The target is Cx9C motif-containing protein 4, mitochondrial, from Helotiales, and the sequence may represent one domain of it.

Target sequence: MLKRQRIQACLGKNSYQESKCQAQIDALYECCNSFYARNGDEAKSVCCPQASLLRLKMKQRAEESSKR

Starting nanobody, numbered sequentially rather than by an antibody scheme: QVQLVESGGGSVQAGGSLRLSCAASGYTVEEHTMAWFRQAPGKGDERVAVIIPFIRITNYADSVKGRFTISQDNAKNTVYLQMNSLKPEDTALYYCASRIGSIYNDEYDNWGQGTQVTVSS

In silico complex, binder last:
């Protein structure tokens, strides 16, 4: 919940430009990754994308960062 | 190839409701940011709603807040705009757009052709 609130605040200040809010989005991804590591991929959280979607987004993030 | 096809537009009297649909192909709606825009003749585009489903965030323009709701159905790969309490000022071409590209680029890179909404007094 707090991680999403921080993303919302950042997006509101930046005209919903996700590129300006990547640090906050990464913090959510790490929190959700830990949640699934503790509870298994079939666990549910209202604050997290499904585990497969989370892994897709984290993979995309890592691939784009490595090109830089 | 990404394709966005809008439907659900039409004519309605003020105070009425419509639900617009944006059917997507060539990508999965839950993985990408999508927005609804509108354009009245002779006016600039207005982003009326945005959904960022992978972090579960939505937002609305002040002009439609409390009346419009963006949502999605992942099984149908479709994004919706529920429009309630419609006013003549809501008359416009409504179109959806998606952002599929890099995390470093915030431009919408796929656009639908639009569906007309006309609200009469």
């Amino acid at each position: 919940m707090l991680k999403r609130q921080r993303i919302q605040a950042c997006l509101g200040k930046n005209s919903y430009q996700e590129s300006k809010c990547q640090a906050q989005i990464d913090a959510l991804y790490e929190c959700c990754n830990s949640f699934y590591a503790r509870n298994g991929d079939e666990a549910k959280s209202v604050c997290c994308p499904q585990a497969s979607l989370l892994r897709l987004k984290m993979k995309q993030r890592a691939e784009e960062s490595s090109k830089r | 190839q990404v394709q966005l096809v809008e439907s659900g537009g039409g004519s309605v009297q003020a105070g009425g409701s419509l639900r617009l649909s944006c059917a997507a192909s060539g990508y999965t709606v839950e993985e990408h940011t999508m927005a609804w825009f509108r354009q009245a003749p002779g006016k600039g585009d207005e982003r009326v709603a945005v959904i960022i489903p992978f972090i579960r965030i939505t937002n609305y323009a002040d002009s439609v807040k409390g009346r419009f709701t963006i949502s999605q159905d992942n099984a149908k790969n479709t994004v919706y705009l529920q429009m309630n309490s419609l006013k003549p000022e809501d008359t416009a071409l409504y179109y959806c757009a998606s952002r599929i590209g890099s995390i470093y680029n915030d431009e919408y890179d796929n656009w639908g052709q639009g569906t007309q909404v006309t609200v009469s007094s």

None of these binders has been made or assayed; all structures and binding effects are computed predictions.

## Mutant 1: positions 52, 54 and 100

The first mutant combines p.Ile52Thr, p.Phe54Tyr and p.Ile100Leu. In the binder's CDR2, Ile52 rests against target Glu18 and Phe54 against target Leu53 and Lys57, while Ile100 in CDR3 has no consistent partner. Predicted affinity falls sharply from that of the starting design, which remains the running best. No reliable binding pose emerges, so contacts cannot explain the loss.

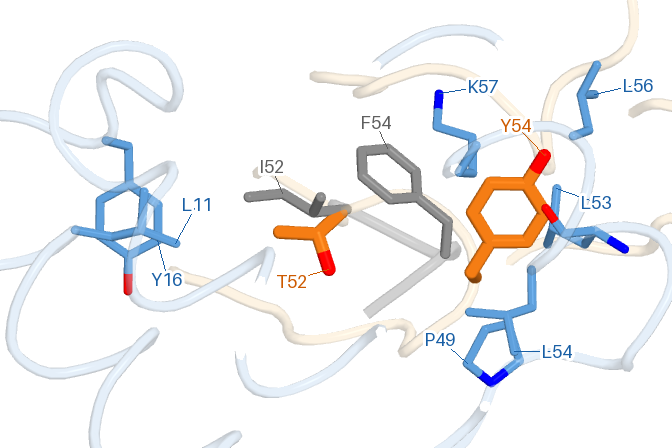
The p.Phe54Tyr and p.Ile52Thr swaps, overlaid on the earlier pose near target Tyr16, Leu53 and Lys57, with old side chains gray, new ones orange and target residues blue. In every panel, a dashed line is a polar contact in that particular model; some don't hold up in repeat predictions, and the text doesn't count them.

## Mutant 2: positions 57, 102 and 104

Here p.Ile57Pro removes a CDR2 side chain lying against target Ile7, Gln8 and Leu11. In CDR3, p.Ser102Asp replaces a hydrogen-bond partner of target Glu64, and p.Tyr104Met a ring touching target Glu64 and Arg68. The mutant scores far below the running best. Its placement is uncertain, though an aspartate might repel that glutamate.

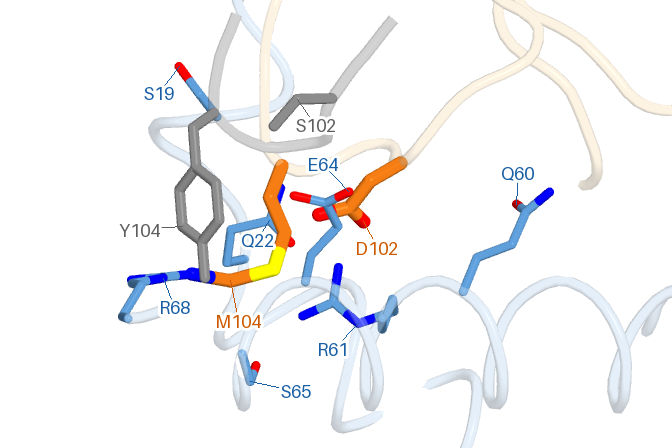
The p.Tyr104Met and p.Ser102Asp swaps near target Arg61, Glu64 and Arg68.

## Mutant 3: positions 54, 59 and 101

The swaps are p.Phe54Leu, p.Asn59Asp and p.Gly101Val. Phe54 contacts target Leu53 and Lys57, Asn59 in CDR2 hydrogen-bonds to target Tyr16, and Gly101 in CDR3 only grazes target Glu64. Together they are predicted to destabilize the complex greatly. With no dependable pose, the cause remains open.

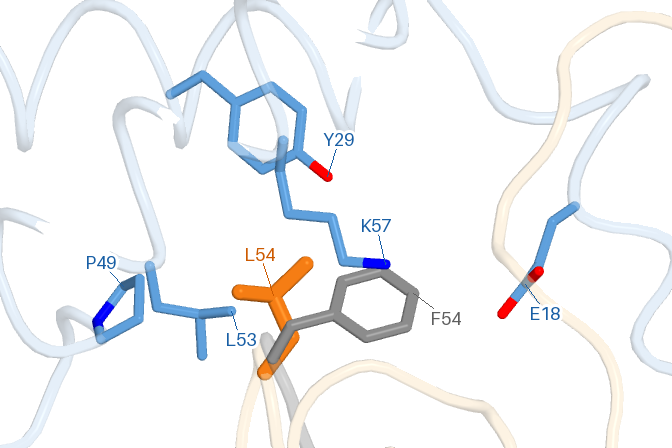
The p.Phe54Leu swap beside target Tyr29, Leu53 and Lys57.

## Mutant 4: positions 57, 59 and 102

With p.Ile57Met, p.Asn59Tyr and p.Ser102Asn, three side chains grow. The originals meet the target's Ile7–Gln8–Leu11 patch, Tyr16 and Glu64, respectively. Predicted affinity decreases. Crowding is conceivable, but the pose is too uncertain to show it.

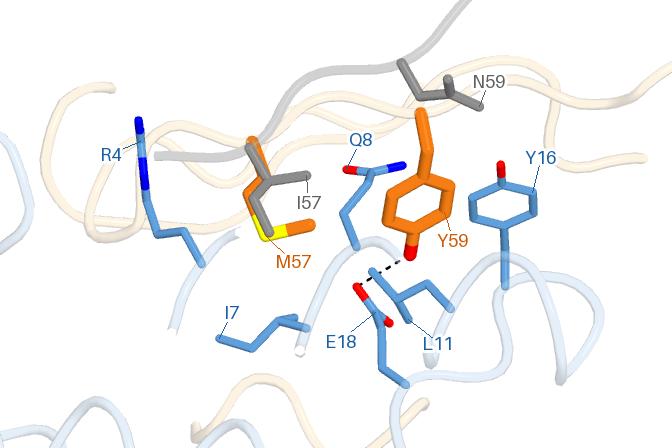
The p.Ile57Met and p.Asn59Tyr swaps near target Ile7, Leu11 and Tyr16.

## Mutant 5: positions 31, 99 and 103

In CDR1, p.Glu31Asp shortens a residue that touches target Leu53 and Leu56 and makes a backbone hydrogen bond with target Lys57. In CDR3, p.Arg99Tyr replaces the salt-bridge partner of target Glu18, and p.Ile103Phe a residue against target Gln22, Arg61 and Glu64. A large fall in predicted affinity follows. No credible pose is found, but tyrosine cannot form the salt bridge, which may contribute.

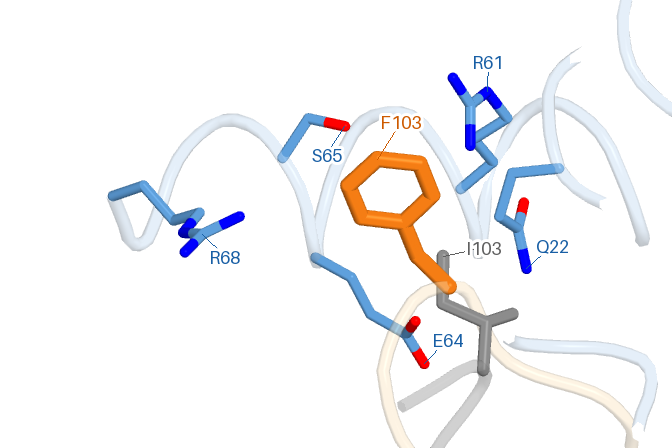
The p.Ile103Phe swap among target Gln22, Arg61 and Glu64.

## Mutant 6: positions 54, 102 and 103

This mutant carries p.Phe54Lys, p.Ser102Leu and p.Ile103Asp. Phe54 lies against target Leu53 and Lys57, while Ser102 and Ile103 both engage target Glu64. It scores well below the running best, by a large margin. The pose is again unresolved; plausibly, lysine near the target's lysine and aspartate near its glutamate both meet repulsion.

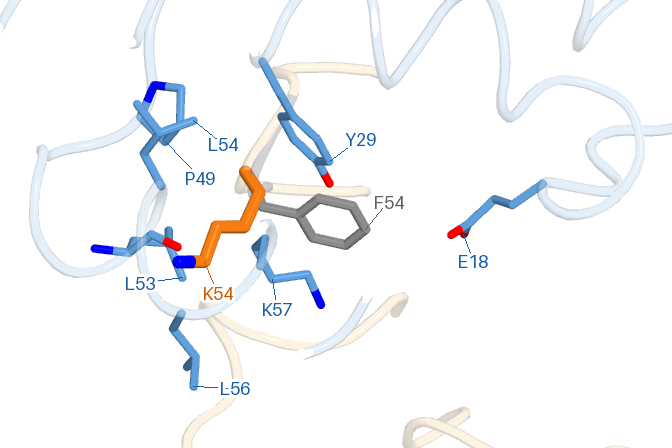
The p.Phe54Lys swap, overlaid on the earlier pose near target Leu53 and Lys57.

## Mutant 7: position 54

Alone, p.Phe54Trp enlarges the ring that contacts target Leu53 and Lys57. Predicted affinity rises, and this mutant becomes the running best. Trp54 keeps both contacts and also lies against target Tyr29 and hydrogen-bonds to it. The indole's broad face and NH donor probably suit this partly polar site, outweighing a few contacts lost elsewhere.

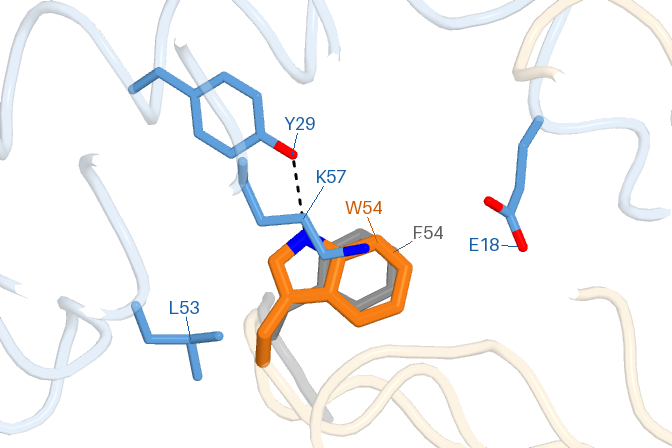
The p.Phe54Trp swap with target Tyr29, Leu53 and Lys57.

## Mutant 8: positions 56, 57 and 103

Three leucines enter through p.Arg56Leu, p.Ile57Leu and p.Ile103Leu. In the running best, Arg56 of CDR2 hydrogen-bonds to the backbone of target Val46, Ile57 touches target Ile7 and Leu11, and Ile103 touches target Arg61 and Glu64. Predicted affinity is essentially unchanged, and the swaps are not kept. Leu56 now meets target Arg4, Leu57 target Arg4, Ile7 and Gln8, and Leu103 only target Glu64, so gains and losses may cancel.

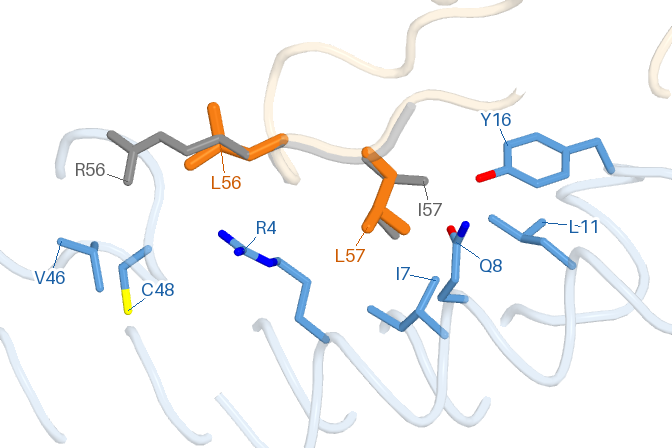
The p.Ile57Leu and p.Arg56Leu swaps near target Arg4, Ile7, Gln8 and Val46.

## Mutant 9: position 103

Taken singly, p.Ile103Leu moves the branch point of the side chain beside target Arg61 and Glu64. The mutant scores about level with the running best, which stands. Leu103 retains the contact with target Arg61, suggesting that either isomer can cover the nonpolar stem of that arginine.

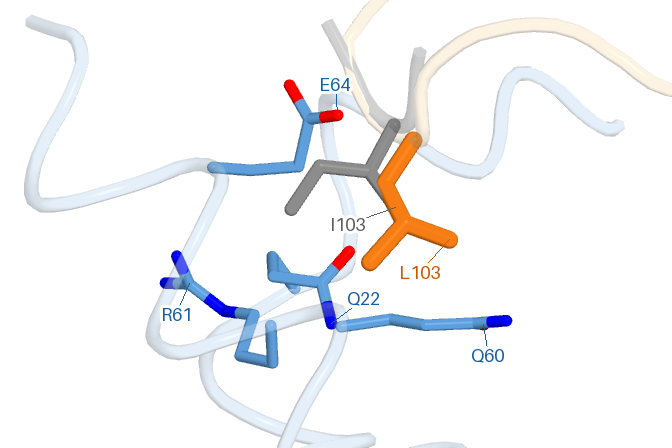
The p.Ile103Leu swap next to target Arg61 and Glu64.

## Mutant 10: positions 57, 101 and 103

Now p.Ile57Leu and p.Ile103Leu accompany p.Gly101Glu. The isoleucines contact target Ile7 and Leu11, and target Arg61 and Glu64, respectively; the glycine has no lasting contact. The combination is predicted to stabilize the complex, and all three swaps join Trp54 in the running best.

Glu101 forms salt bridges with target Lys57 and Arg61 and a hydrogen bond with target Tyr29, despite nearing the like charge of target Glu18. Leu57 meets target Ile7 and Gln8, and Leu103 spreads across target Gln22, Arg61, Glu64 and Ser65. Because the leucines brought no gain earlier, charge pairing by Glu101 is a likely explanation, although that swap is never tried alone.

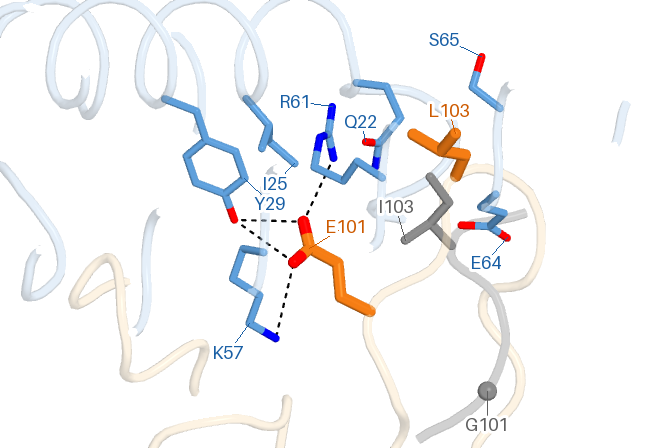
The p.Ile103Leu and p.Gly101Glu swaps among target Tyr29, Lys57, Arg61 and Glu64.

## Mutant 11: positions 99, 104 and 106

The swaps p.Arg99Lys, p.Tyr104Trp and p.Asp106Ser all lie in CDR3. Arg99 pairs with target Glu18 and bonds to the backbone of target Tyr16, Tyr104 touches target Glu64 and Arg68, and Asp106 hydrogen-bonds to target Glu18 and Ser19. Predicted affinity decreases steeply. Lys99 preserves the salt bridge but not the backbone bond, while Trp104 and Ser106 scarcely reach the target. The loss of several anchors at once probably accounts for the result.

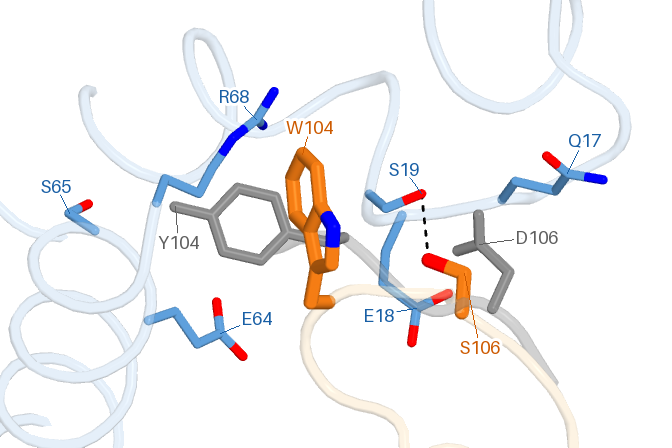
The p.Tyr104Trp and p.Asp106Ser swaps near target Glu18, Ser19, Glu64 and Arg68.

## Mutant 12: positions 57, 59 and 104

This mutant brings together p.Leu57Thr, p.Asn59Ile and p.Tyr104Lys. On the target, Leu57 covers Ile7 and Gln8, Asn59 touches Tyr16, and Tyr104 meets Glu64 and Arg68. The swaps are predicted to destabilize the complex severely. No trustworthy pose is available to apportion the loss.

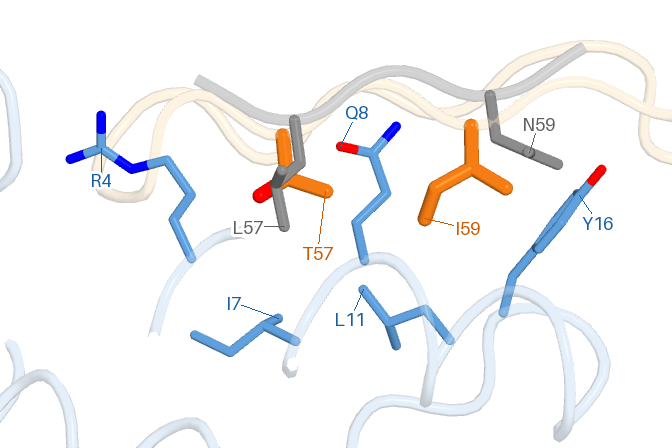
The p.Leu57Thr and p.Asn59Ile swaps near target Ile7, Gln8 and Tyr16.

## Mutant 13: position 50

The single swap p.Val50Leu lengthens a CDR2 side chain resting on target Tyr16. The mutant scores below the running best. Leu50 still touches that tyrosine and binder Asn59 regains a hydrogen bond to it, but binder Ile52 and Thr58 lose their hold on it. The extra carbon may disturb a closely fitted site.

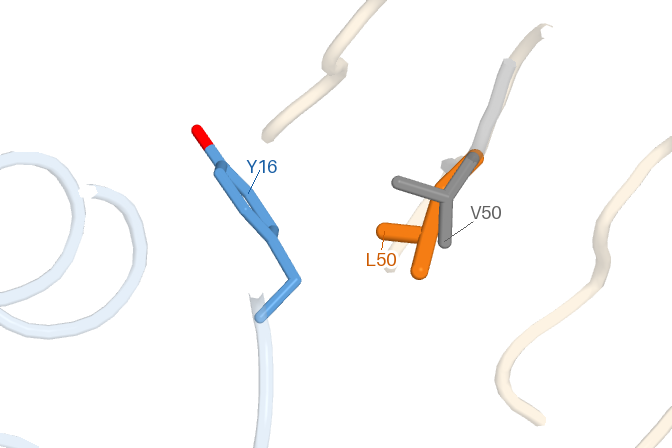
The p.Val50Leu swap against target Tyr16.

## Mutant 14: position 103

With p.Leu103Asp, an acid replaces the leucine spanning target Gln22, Arg61, Glu64 and Ser65. Predicted affinity falls. Asp103 gives up that packing and sits near the negative charge of target Glu64, while binder Glu101 loses its bond to target Tyr29. Repulsion and lost nonpolar surface are the likely causes.

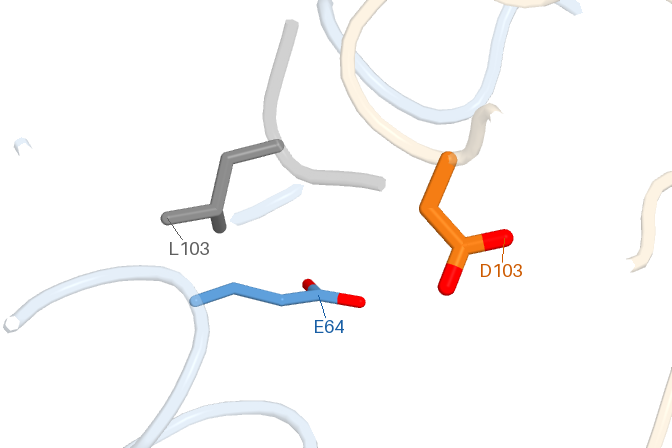
The p.Leu103Asp swap beside target Glu64, with the old binder overlaid on the new pose.

## Mutant 15: positions 50, 99 and 101

Here p.Val50Trp accompanies p.Arg99Leu and p.Glu101Ala. Val50 touches target Tyr16, Arg99 pairs with target Glu18, and Glu101 pairs with target Lys57 and Arg61. There is a large decrease in predicted affinity. Trp50 still meets the tyrosine, but Leu99 only brushes the target and Ala101 makes no stable contact. The missing salt bridges probably matter, and bulk at position 50 may add to the cost.

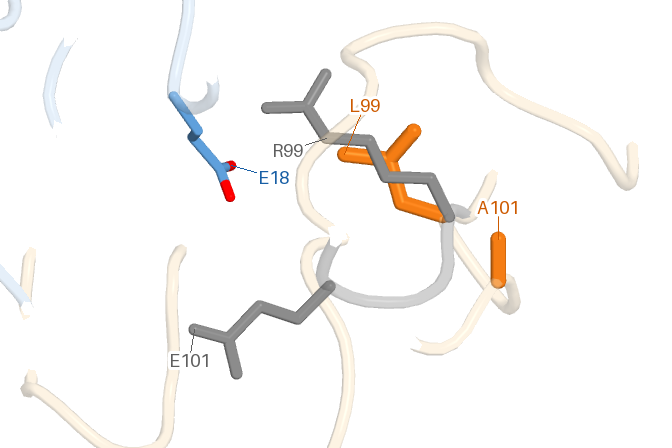
The p.Glu101Ala and p.Arg99Leu swaps near target Glu18, with the old binder overlaid on the new pose.

## Mutant 16: positions 29, 53 and 100

The swaps p.Val29Ile, p.Pro53Thr and p.Ile100Leu alter one residue in each CDR, none in regular contact with the target. Predicted affinity increases, and all three enter the running best. The new residues make no consistent contact either. Binder Ile55 gains target Pro49 and Glu101 settles against target Tyr29, while several contacts with target Leu53 disappear. Altered loop shape may be responsible, but the contacts do not clearly explain the gain.

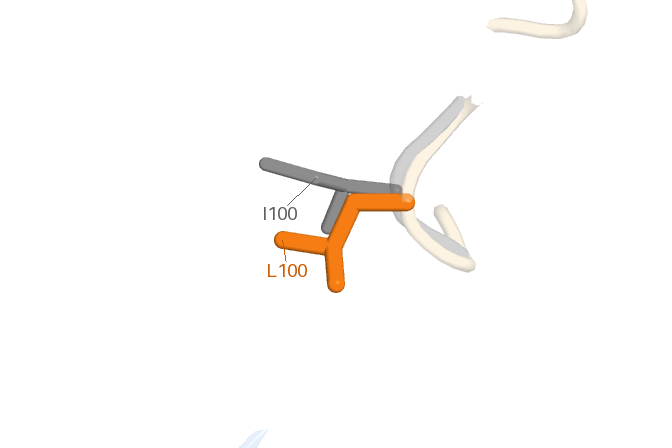
The p.Ile100Leu swap, with no target residue close enough to be drawn.

## Mutant 17: positions 31, 50 and 52

This mutant carries p.Glu31Tyr, p.Val50Ile and p.Ile52Ala. Glu31 makes a backbone hydrogen bond with target Lys57, Val50 and Ile52 both touch target Tyr16, and Ile52 also reaches target Glu18. It scores far below the running best. Tyr31 adds contacts with target Leu53 and Leu56, and Ile50 and Ala52 stay against target Tyr16, but Ala52 no longer reaches target Glu18. Binder Thr58 again loses its bond to the tyrosine, suggesting a disturbed fit there.

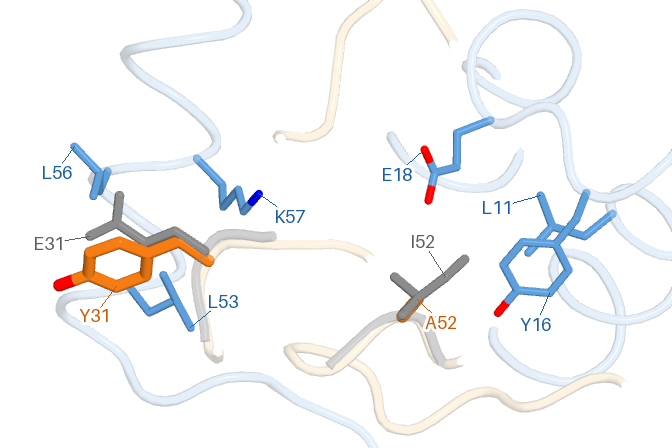
The p.Glu31Tyr and p.Ile52Ala swaps near target Tyr16, Glu18, Leu53 and Leu56.

## Mutant 18: positions 33, 56 and 57

The swaps are p.Thr33Ser, p.Arg56Gln and p.Leu57Pro. Thr33 in CDR1 hydrogen-bonds to target Glu18, Arg56 makes a backbone hydrogen bond with target Arg4, and Leu57 lies against target Arg4, Ile7 and Gln8. Predicted affinity falls heavily. Ser33 and Pro57 retain their partners, but Gln56 makes only glancing contact, and binder Ile52, Ile55 and Thr58 each lose an interaction. Proline's restricted backbone may distort CDR2, though no swap is isolated.

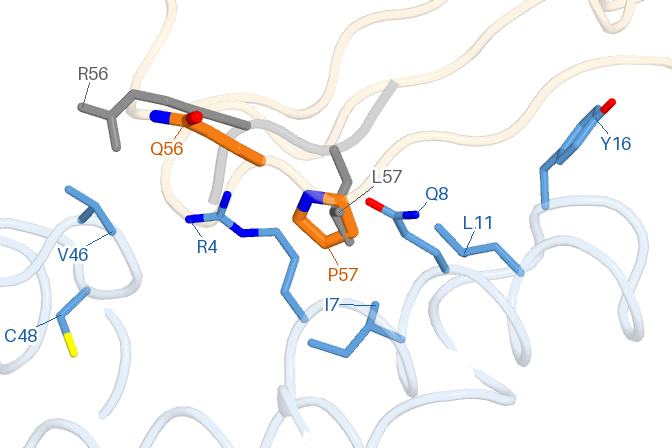
The p.Leu57Pro and p.Arg56Gln swaps near target Arg4, Ile7 and Gln8.

## What the target wants from a binder

Mutant 16 is the best design overall, carrying p.Val29Ile, p.Pro53Thr, p.Phe54Trp, p.Ile57Leu, p.Ile100Leu, p.Gly101Glu and p.Ile103Leu. Its predicted affinity is far above that of the starting design, and its interface is modelled with moderate confidence.

Final sequence: QVQLVESGGGSVQAGGSLRLSCAASGYTIEEHTMAWFRQAPGKGDERVAVIITWIRLTNYADSVKGRFTISQDNAKNTVYLQMNSLKPEDTALYYCASRLESLYNDEYDNWGQGTQVTVSS

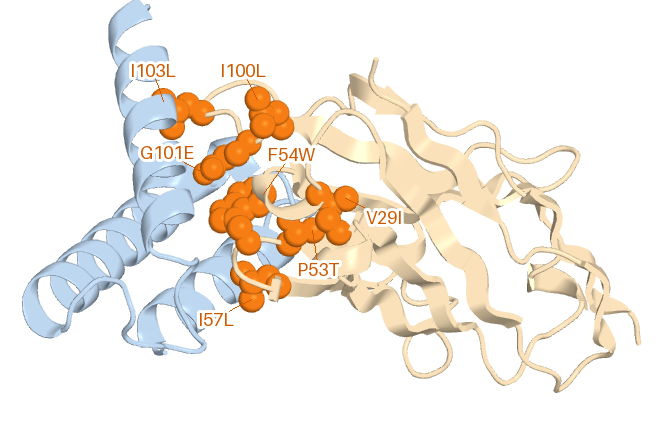
The whole final complex, with the target pale blue, the binder pale orange and side chains that differ from the start as orange spheres.

The predictions favor an interface carried mainly by CDR2 and CDR3. The clearest preference is for tryptophan at binder position 54, against target Tyr29, Pro49 and Lys57. Aliphatic side chains suit binder positions 55 and 57, beside target Ile7, and position 103, beside target Arg61 and Glu64. Around target Tyr16, the predictions favor keeping the compact Val50, together with Ile52 and Asn59.

The polar preferences rest on combined swaps and are less certain. They point to an acid at binder position 101 for target Lys57 and Arg61, Arg99 and Thr33 for target Glu18, Asp106 for target Ser19, and Ser102 and Tyr104 for target Glu64. The predictions argue against leucine at binder position 50 and aspartate at 103, and more tentatively against other bulky residues at 50, proline at 57 and removal of the CDR3 salt bridges.